# Designing an antibody Fv against a YcfA family protein

The target was a YcfA family protein from Bacteria candidate phyla, or possibly one domain of it: MKLPPSAKNITARRLISALKRDGFHLTTGRRGVLLFRHPDGRKVEVHFHHSGQTFPPKTLKAMIEDAAWTIEDLKRLKLIP

The starting heavy and light chains, each numbered sequentially from its first residue, were: VH: EVQLVQSGAEVKKPGASVKVSCKASGYTSTIRQAYWVRQAPGQGLEWIGEIFALIRLSNFNEKFKSRATLTVDTSTSTAYLELSSLRSEDTAVYYCARLVEKYYWGQGTLVTVSS VL: DIQMTQSPSSLSASVGDRVTITCKASQNLYYAVAWFQQKPGKAPKGLIRSVYILFSGVPSRFSGSGSGTDFTLTISSLQPEDFATYYCQQSEGPPPTFGQGTKVEIK

The predicted pose of the binder on its target:
């Protein structure tokens, strides 16, 4: 999947909020080191230093793929316009 | 489209270690998560552990925790299971697996532990 | 550990039969129950996730149901390719655990 340029602005805070809205729940967490699990078996690891941080493109793409999100999901979750 | 290809069968003596590899292909990004399951001959499935390389977390079935190590080499998109202090009851087919939009399984690696 | 107890351990059935396999969990589960099919010499294949959701490409004759501690896999009209061993799995509580398997054999 190719991410639109607007995806570069997704912060750790917004990503975490989107995961929770999409039914993921935190199962393992320390400051900045989080594992989210979905009842359907999907798992997303999130590693960040501060909540306002964005992510390198490769890392962001990997988290989106682990979440099994499409471009339409990103719009629905308000991660891109 | 994801394919998991495991290393070949191994024969080991009791007390030795084995390291099984699991190379992902068809993935659009590097592999960072892997699950490991084994199946002794004629037996059911037994979960060994999982690794989340980005956050440096591995979780193990308590049965294997002292003897198992999971790693991922993101540069080669390869996950590894190392099991030490092998015993005859460790004879099994070892599978790697990954859940994304569906469950992807490696073809399995037979490890035989015998004198 | 959460135990998953499958029944029956094996069954014999004819093509066209309705087959029901059950799993009982040692404690309540919410949705993290999956079912796998395994043929001899092959890796397992995912059939169902989240109790009732079929993986892509799985025929509609397979269905899952259940809640609490009791979960069921149903094959509505058994086909020749369905003779295999079936496993349930919970992944809600660590560690993930499998039932002991149910072998479905030709009668």
């Amino acid at each position: 999947m190719k991410l639109p340029p607007s995806a570069k602005n997704i912060t750790a805070r917004r990503l975490i909020s989107a995961l929770k809205r999409d039914g993921f729940h935190l199962t393992t967490g320390r400051r900045g080191v989080l594992l989210f699990r979905h009842p359907d078996g999907r798992k997303v690891e999130v590693h960040f230093h501060h909540s306002g941080q964005t992510f390198p493109p490769k890392t962001l793409k990997a988290m989106i793929e682990d979440a099994a999100w499409t471009i339409e999901d990103l719009k629905r979750l308000k991660l891109i316009p | 489209e994801v394919q998991l290809v495991q290393s070949g069968a191994e024969v080991k003596k009791p007390g030795a270690s084995v390291k099984v590899s699991c190379k992902a292909s068809g993935y659009t990004s590097t592999i960072r998560q892997a699950y490991w399951v084994r199946q002794a001959p004629g037996q059911g499935l037994e979960w060994i552990g999982e690794i989340f390389a980005l956050i440096r977390l591995s979780n193990f079935n308590e049965k294997f925790k002292s003897r198992a190590t999971l790693t991922v080499d993101t540069s080669t998109s390869t996950a590894y299971l190392e099991l030490s202090s092998l015993r005859s009851e460790d004879t099994a087919v070892y599978y790697c697996a990954r859940l994304v939009e569906k469950y992807y399984w490696g073809q399995g690696t037979l490890v035989t532990v015998s004198s | 550990d959460i135990q998953m107890t499958q029944s029956p351990s094996s069954l014999s059935a004819s093509v066209g039969d309705r087959v029901t396999i059950t799993c009982k969990a040692s404690q309540n589960l919410y949705y993290a129950v999956a079912w796998f099919q395994q043929k001899p010499g092959k890796a397992p294949k995912g059939l169902i996730r989240s109790v009732y959701i079929l993986f892509s490409g799985v025929p509609s004759r397979f269905s899952g149901s259940g809640s609490g501690t009791d979960f069921t896999l149903t094959i509505s009209s058994l086909q020749p390719e369905d003779f295999a061993t079936y496993y349930c799995q919970q992944s809600e509580g660590p560690p993930p655990t499998f039932g002991q398997g149910t072998k479905v054999e030709i009668k």

None of these binders was made or tested, and all structures and binding effects are computed predictions.

1. The first mutant combined F to L at heavy position 52 with L to K at heavy position 54. F52 had packed against target L35, K43 and E45, while L54 had touched target E45 and H47 and hydrogen-bonded to E45 through its backbone. With these replacements, the binder was predicted to grip the target worse than the starting design, the initial baseline. No reliable bound structure emerged. Losing nonpolar contact with the target's strands may have hurt, but neither replacement could be blamed individually.

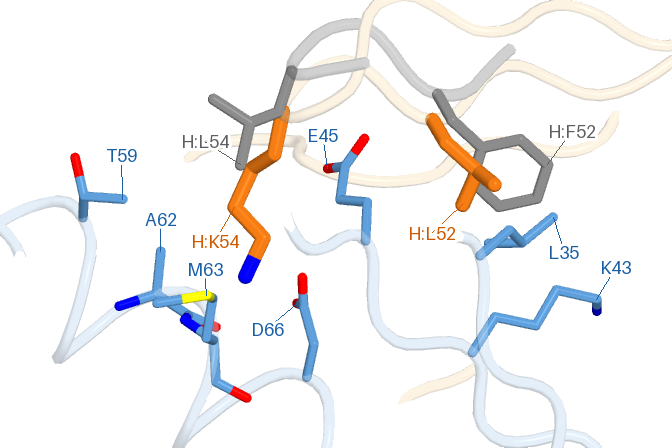
Heavy F to L at 52 and L to K at 54, overlaid on the baseline near target L35, K43 and E45, with old side chains gray, new ones orange and target residues blue. The close-ups each come from a single predicted structure, whose polar contacts are dashed; the text counts only contacts that most of the models share.

2. Next came R to S at heavy position 98, where the arginine had formed a salt bridge with target D66. When serine was put there, predicted affinity fell, and the binder could not be placed with confidence. Serine is short and uncharged, so the missing charge pair was the likely cause.

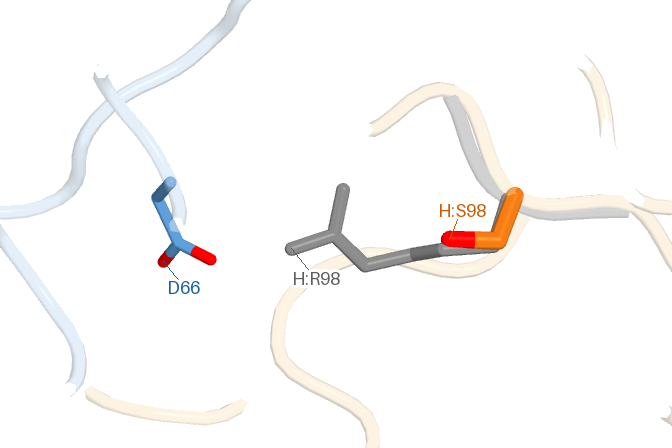
Heavy R to S at 98, overlaid on the baseline beside target D66.

3. The replacement was A to K at heavy position 53, whose backbone had hydrogen-bonded to target E45. This mutant seemed, by prediction, to bind about as strongly as the baseline and was not kept. The lysine only grazed E45. Light S50 gained a hydrogen bond to the backbone of target P39, while heavy R32 lost its salt bridge to E45 and heavy L54 left target H47. Gains and losses may have offset each other.

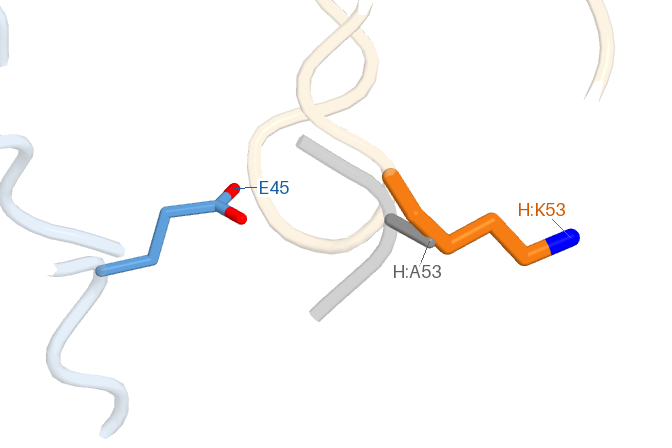
Heavy A to K at 53, with target E45.

4. This mutant paired L to N at heavy position 54 with I to H at heavy position 55. L54 had rested on target E45 and H47, and I55 on target V33, L35 and E45. The modelled interaction suffered, leaving no dependable binding arrangement. More polar side chains probably suited the greasy V33 and L35 patch poorly, although the replacements were not tested separately.

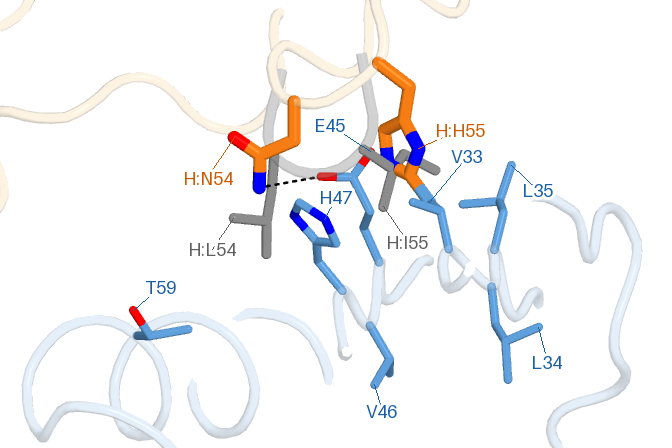
Heavy L to N at 54 and I to H at 55, with target V33, L35, E45 and H47.

5. The replacements were L to I at heavy position 57, in CDR-H2, and P to Y at light position 96, in CDR-L3. L57 had packed on target T28, and P96 had made no lasting contact. Predicted affinity improved, and this pair entered the baseline. I57 only brushed T28, as Y96 did target R37 and K43. Elsewhere, light Y30 hydrogen-bonded to target H25 and light Y31 settled against target R37 and H38, while heavy Y35 stopped packing on K43 and heavy E50 lost its salt bridge to R37. The benefit may have come from a reseated light chain, with neither replacement isolated as the cause.

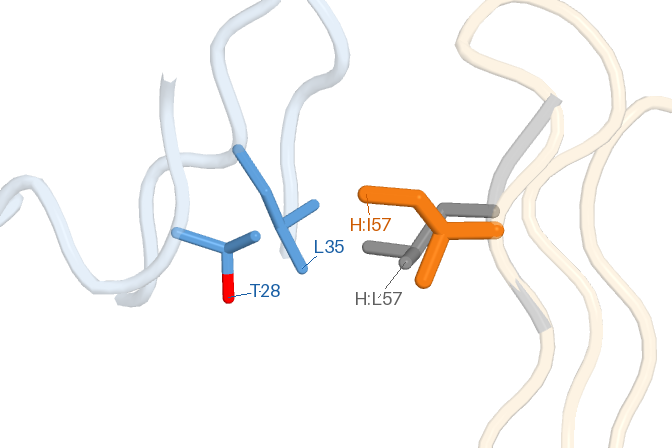
Heavy L to I at 57, with target T28 and L35.

6. Next was Y to F at light position 30, which removed the hydroxyl from a tyrosine that had hydrogen-bonded to target H25. Predicted binding stayed put, and the baseline kept tyrosine. The phenylalanine made no persistent contact, suggesting that the hydrogen bond had been worth little.

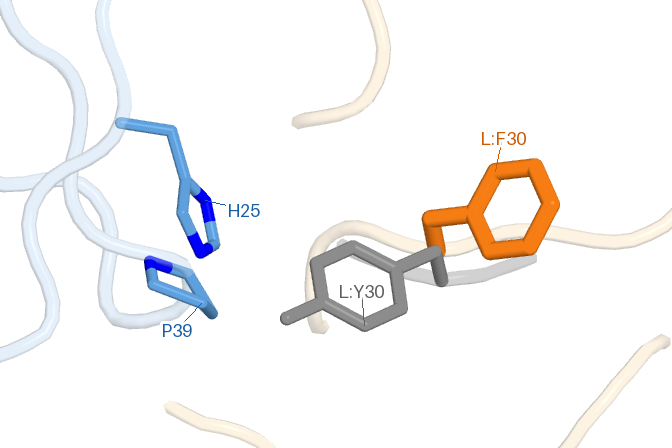
Light Y to F at 30, with target H25 and P39.

7. The replacement was V to G at heavy position 100, in CDR-H3, where valine had lightly touched target R42 and E65. With glycine, the binder was predicted to grip better, and it became the baseline. G100 itself only skimmed target E65 and A68. Heavy Y35 hydrogen-bonded to target K43, heavy L54 moved from target H47 to V33, and heavy I55 reached target T28, although heavy R32 lost its salt bridges to target E45 and D66. Removing a branched side chain perhaps let the loops settle differently.

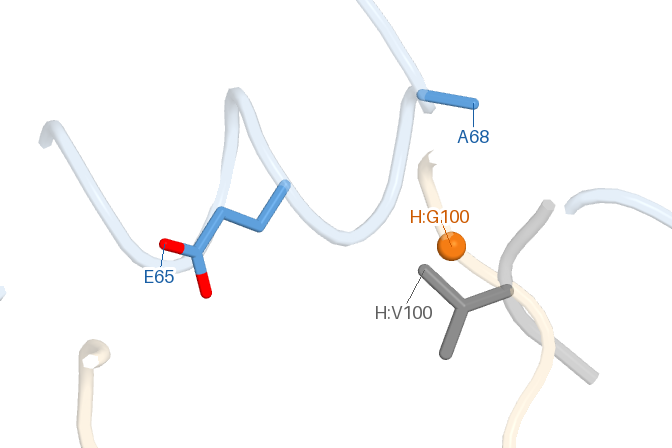
Heavy V to G at 100, with target E65 and A68.

8. This mutant combined R to Q at heavy position 32, R to A at heavy position 98 and Y to V at light position 30. R32 had packed on target A62, R98 had paired with target D66, and Y30 had lain against target P39. When these replacements were put in, predicted affinity fell sharply, and no convincing complex was found. Losing the D66 salt bridge probably contributed, as in mutant 2, but the other replacements could have added to the damage.

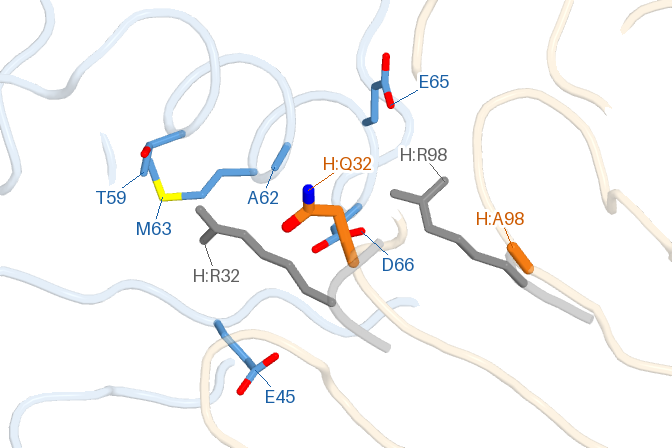
Heavy R to Q at 32 and R to A at 98, overlaid on the baseline near target A62, E65 and D66.

9. Next came I to A at heavy position 55. The isoleucine had covered target T28, G29, R30 and V33, with its backbone hydrogen-bonded to target E45. The mutant appeared, in the model, to bind less strongly than the baseline. Alanine preserved the backbone bond but none of the packing. Neighboring heavy R56 lost its backbone bond to target R30 and shifted its side chain from target R31 to the equally positive R30. The isoleucine's nonpolar bulk therefore seemed to matter.

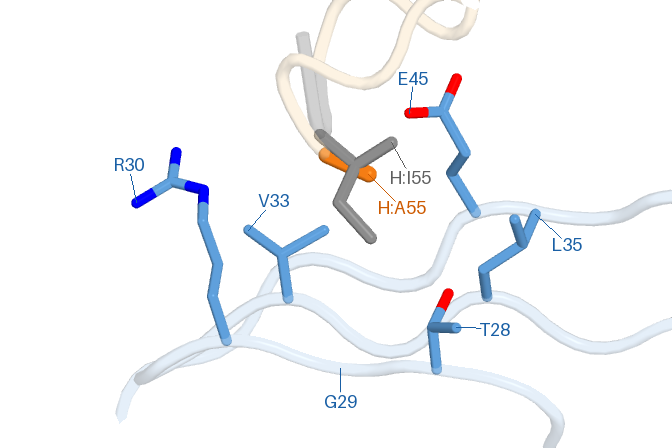
Heavy I to A at 55, with target T28, G29, R30, V33 and E45.

10. The replacement was R to K at heavy position 32, where arginine had packed against target A62. The predicted interaction suffered badly, with no trustworthy placement of the binder. Since lysine kept the positive charge, arginine's reach or its flat, hydrogen-bonding tip may have been needed, which would also fit mutant 8. The A62 contact alone did not explain so large a loss.

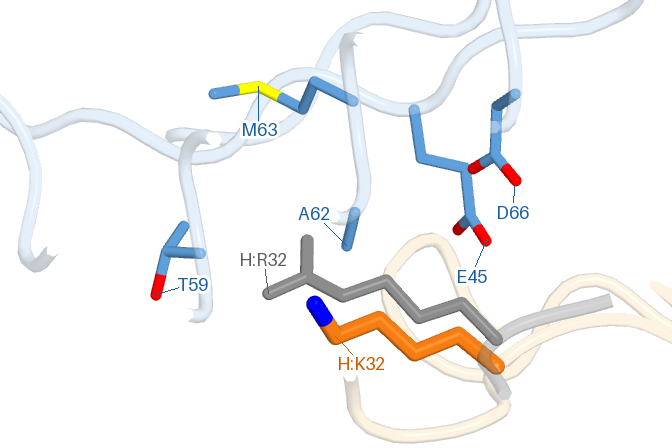
Heavy R to K at 32, with target E45, A62 and D66.

11. This mutant carried E to R at heavy position 101, where the glutamate had made only slight contact with target E65. Predicted affinity improved greatly, and arginine joined the baseline. R101 formed a salt bridge and a backbone hydrogen bond with E65, and packed against it and target M1, A68 and W69. Heavy Y104 also packed on and hydrogen-bonded to E65, while light Y96 lost a hydrogen bond to target R37. The reversal probably turned repulsion into attraction and supplied a long side chain to fill the adjoining surface.

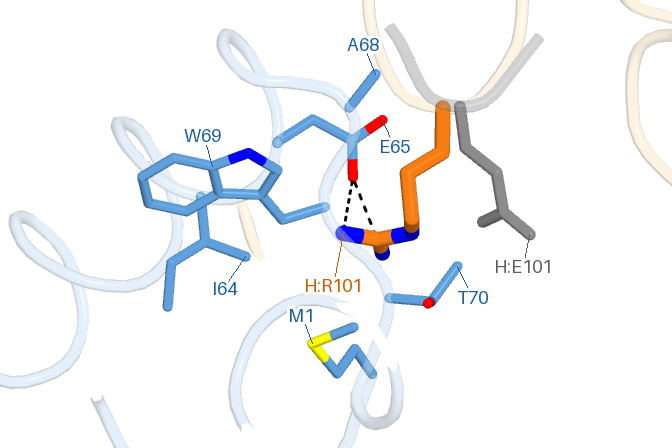
Heavy E to R at 101, with target M1, E65, A68 and W69.

12. Next was A to G at light position 32. The alanine had packed on target D40 and shared a backbone hydrogen bond with target P39. Computed binding stayed put, so alanine remained. Glycine hardly reached either residue, and light Y30 left P39. New contacts may have compensated: light S91 hydrogen-bonded to the D40 backbone, and heavy F52 and I57 packed on target R37 and T28, respectively.

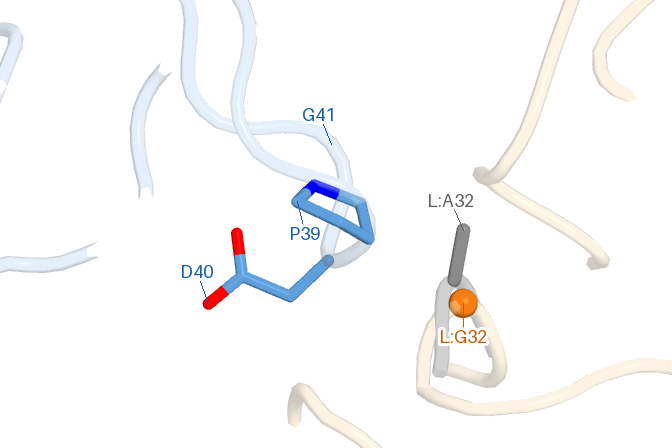
Light A to G at 32, with target P39, D40 and G41.

13. The replacements were T to D at heavy position 28, Y to L at heavy position 35 and Y to A at light position 31. Heavy T28 had packed on target K61, heavy Y35 had hydrogen-bonded to target K43, and light Y31 had rested on target P39 and D40. With this combination, the binder was predicted to grip better, and it became the baseline. Heavy D28 still touched K61 but lay near the like-charged target E65. Heavy L35 had no stable contact, light A31 retained only D40, and light A32 lost its backbone bond to P39. Aspartate may have suited the positive K61, but the contacts did not explain the gain.

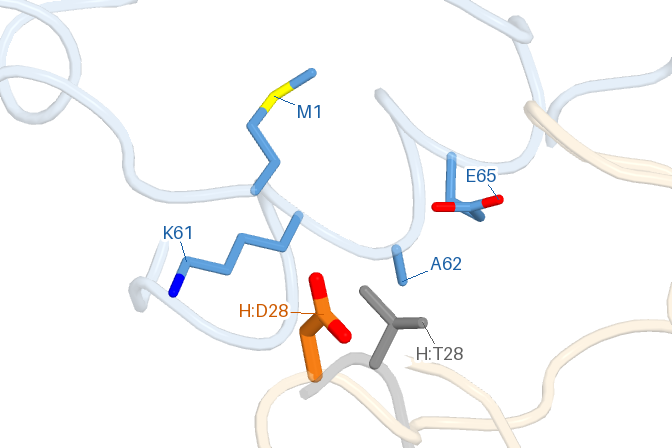
Heavy T to D at 28, with target K61, A62 and E65.

14. The replacement was I to V at heavy position 31, a CDR-H1 site with no regular target contact. The mutant seemed, by prediction, to bind about as strongly as the baseline and was set aside. Valine also stayed clear of the target, which probably explained the tolerance.

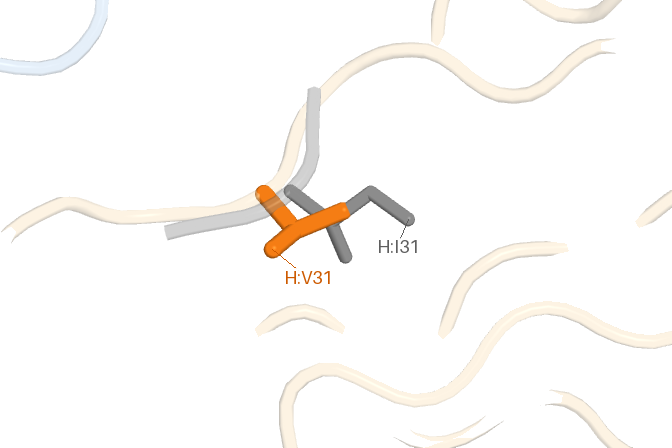
Heavy I to V at 31, with no target residue near enough to draw.

15. Next came L to Y at heavy position 35, restoring the original residue where leucine had made no sustained contact. The modelled interaction was essentially unaffected, and leucine stayed. Tyrosine recovered its hydrogen bond to target K43, apparently for little net benefit. This suggested that the gain in mutant 13 had come from one or both of its other replacements.

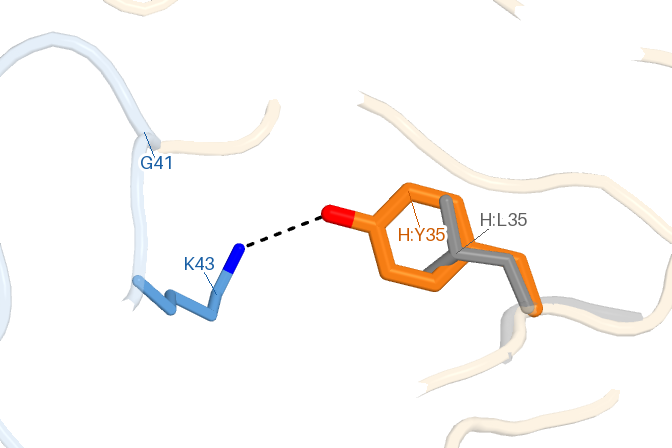
Heavy L to Y at 35, with target G41 and K43.

16. This mutant carried E to Y at light position 92, where the glutamate had not consistently touched the target. Predicted affinity worsened. The tyrosine just grazed target P39, while light Y30 lost P39 and light A31 and A32 lost target D40. Heavy R32 gained packing on target T59, light R49 on target R42, and heavy E50 a salt bridge to target R37, evidently without making up the difference. The bulky ring may have nudged CDR-L1 off the target loop.

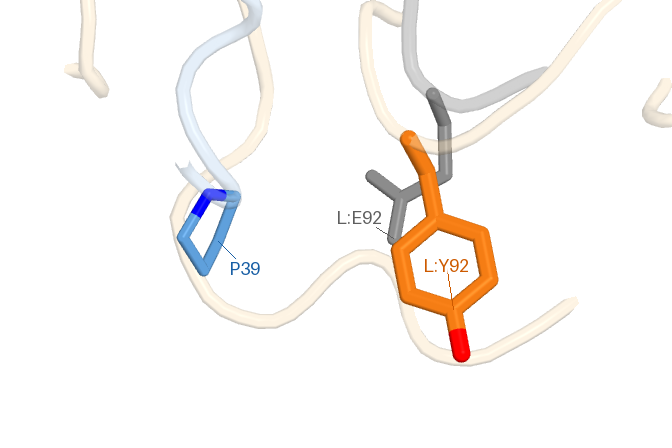
Light E to Y at 92, with target P39.

The best design overall was mutant 13, which had a confidently modelled interface and was predicted to bind far better than the start. It carried heavy D28, L35, I57, G100 and R101 and light A31 and Y96: VH: EVQLVQSGAEVKKPGASVKVSCKASGYDSTIRQALWVRQAPGQGLEWIGEIFALIRISNFNEKFKSRATLTVDTSTSTAYLELSSLRSEDTAVYYCARLGRKYYWGQGTLVTVSS VL: DIQMTQSPSSLSASVGDRVTITCKASQNLYAAVAWFQQKPGKAPKGLIRSVYILFSGVPSRFSGSGSGTDFTLTISSLQPEDFATYYCQQSEGPPYTFGQGTKVEIK

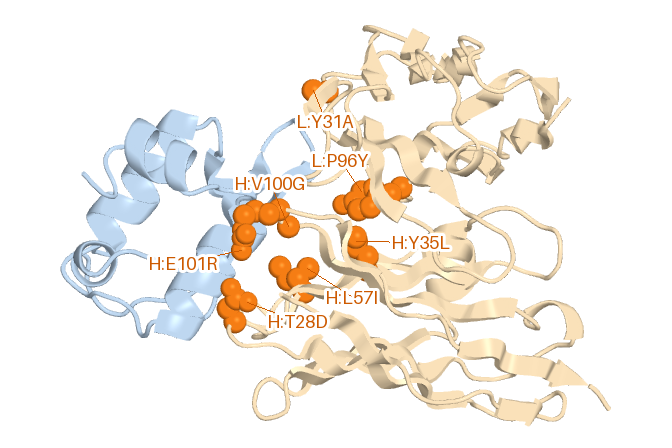
The whole final complex, with the target pale blue, the binder pale orange and side chains that differ from the start as orange spheres.

The predictions favored positive, long side chains facing the target's acidic helix: arginine at heavy 101 for E65 and at heavy 98 for D66, supported by hydrogen bonds from heavy Y104 and Q33. They also favored arginine specifically at heavy 32, beside target A62. On the target's strands, they favored substantial nonpolar residues, heavy F52, L54 and I55, over V33, L35 and their neighbors, with backbone hydrogen bonds to E45. The light chain held the target's P39 and D40 loop through Y30, small residues at 31 and 32, a salt bridge from R49 and a hydrogen bond from S50. Glycine was preferred to valine at heavy 100.

The predictions argued against replacing those arginines, leaving an acid at heavy 101, shrinking or polarizing the nonpolar patch, and putting tyrosine at light 92. Side-chain hydrogen bonds from heavy 35 and light 30 appeared dispensable.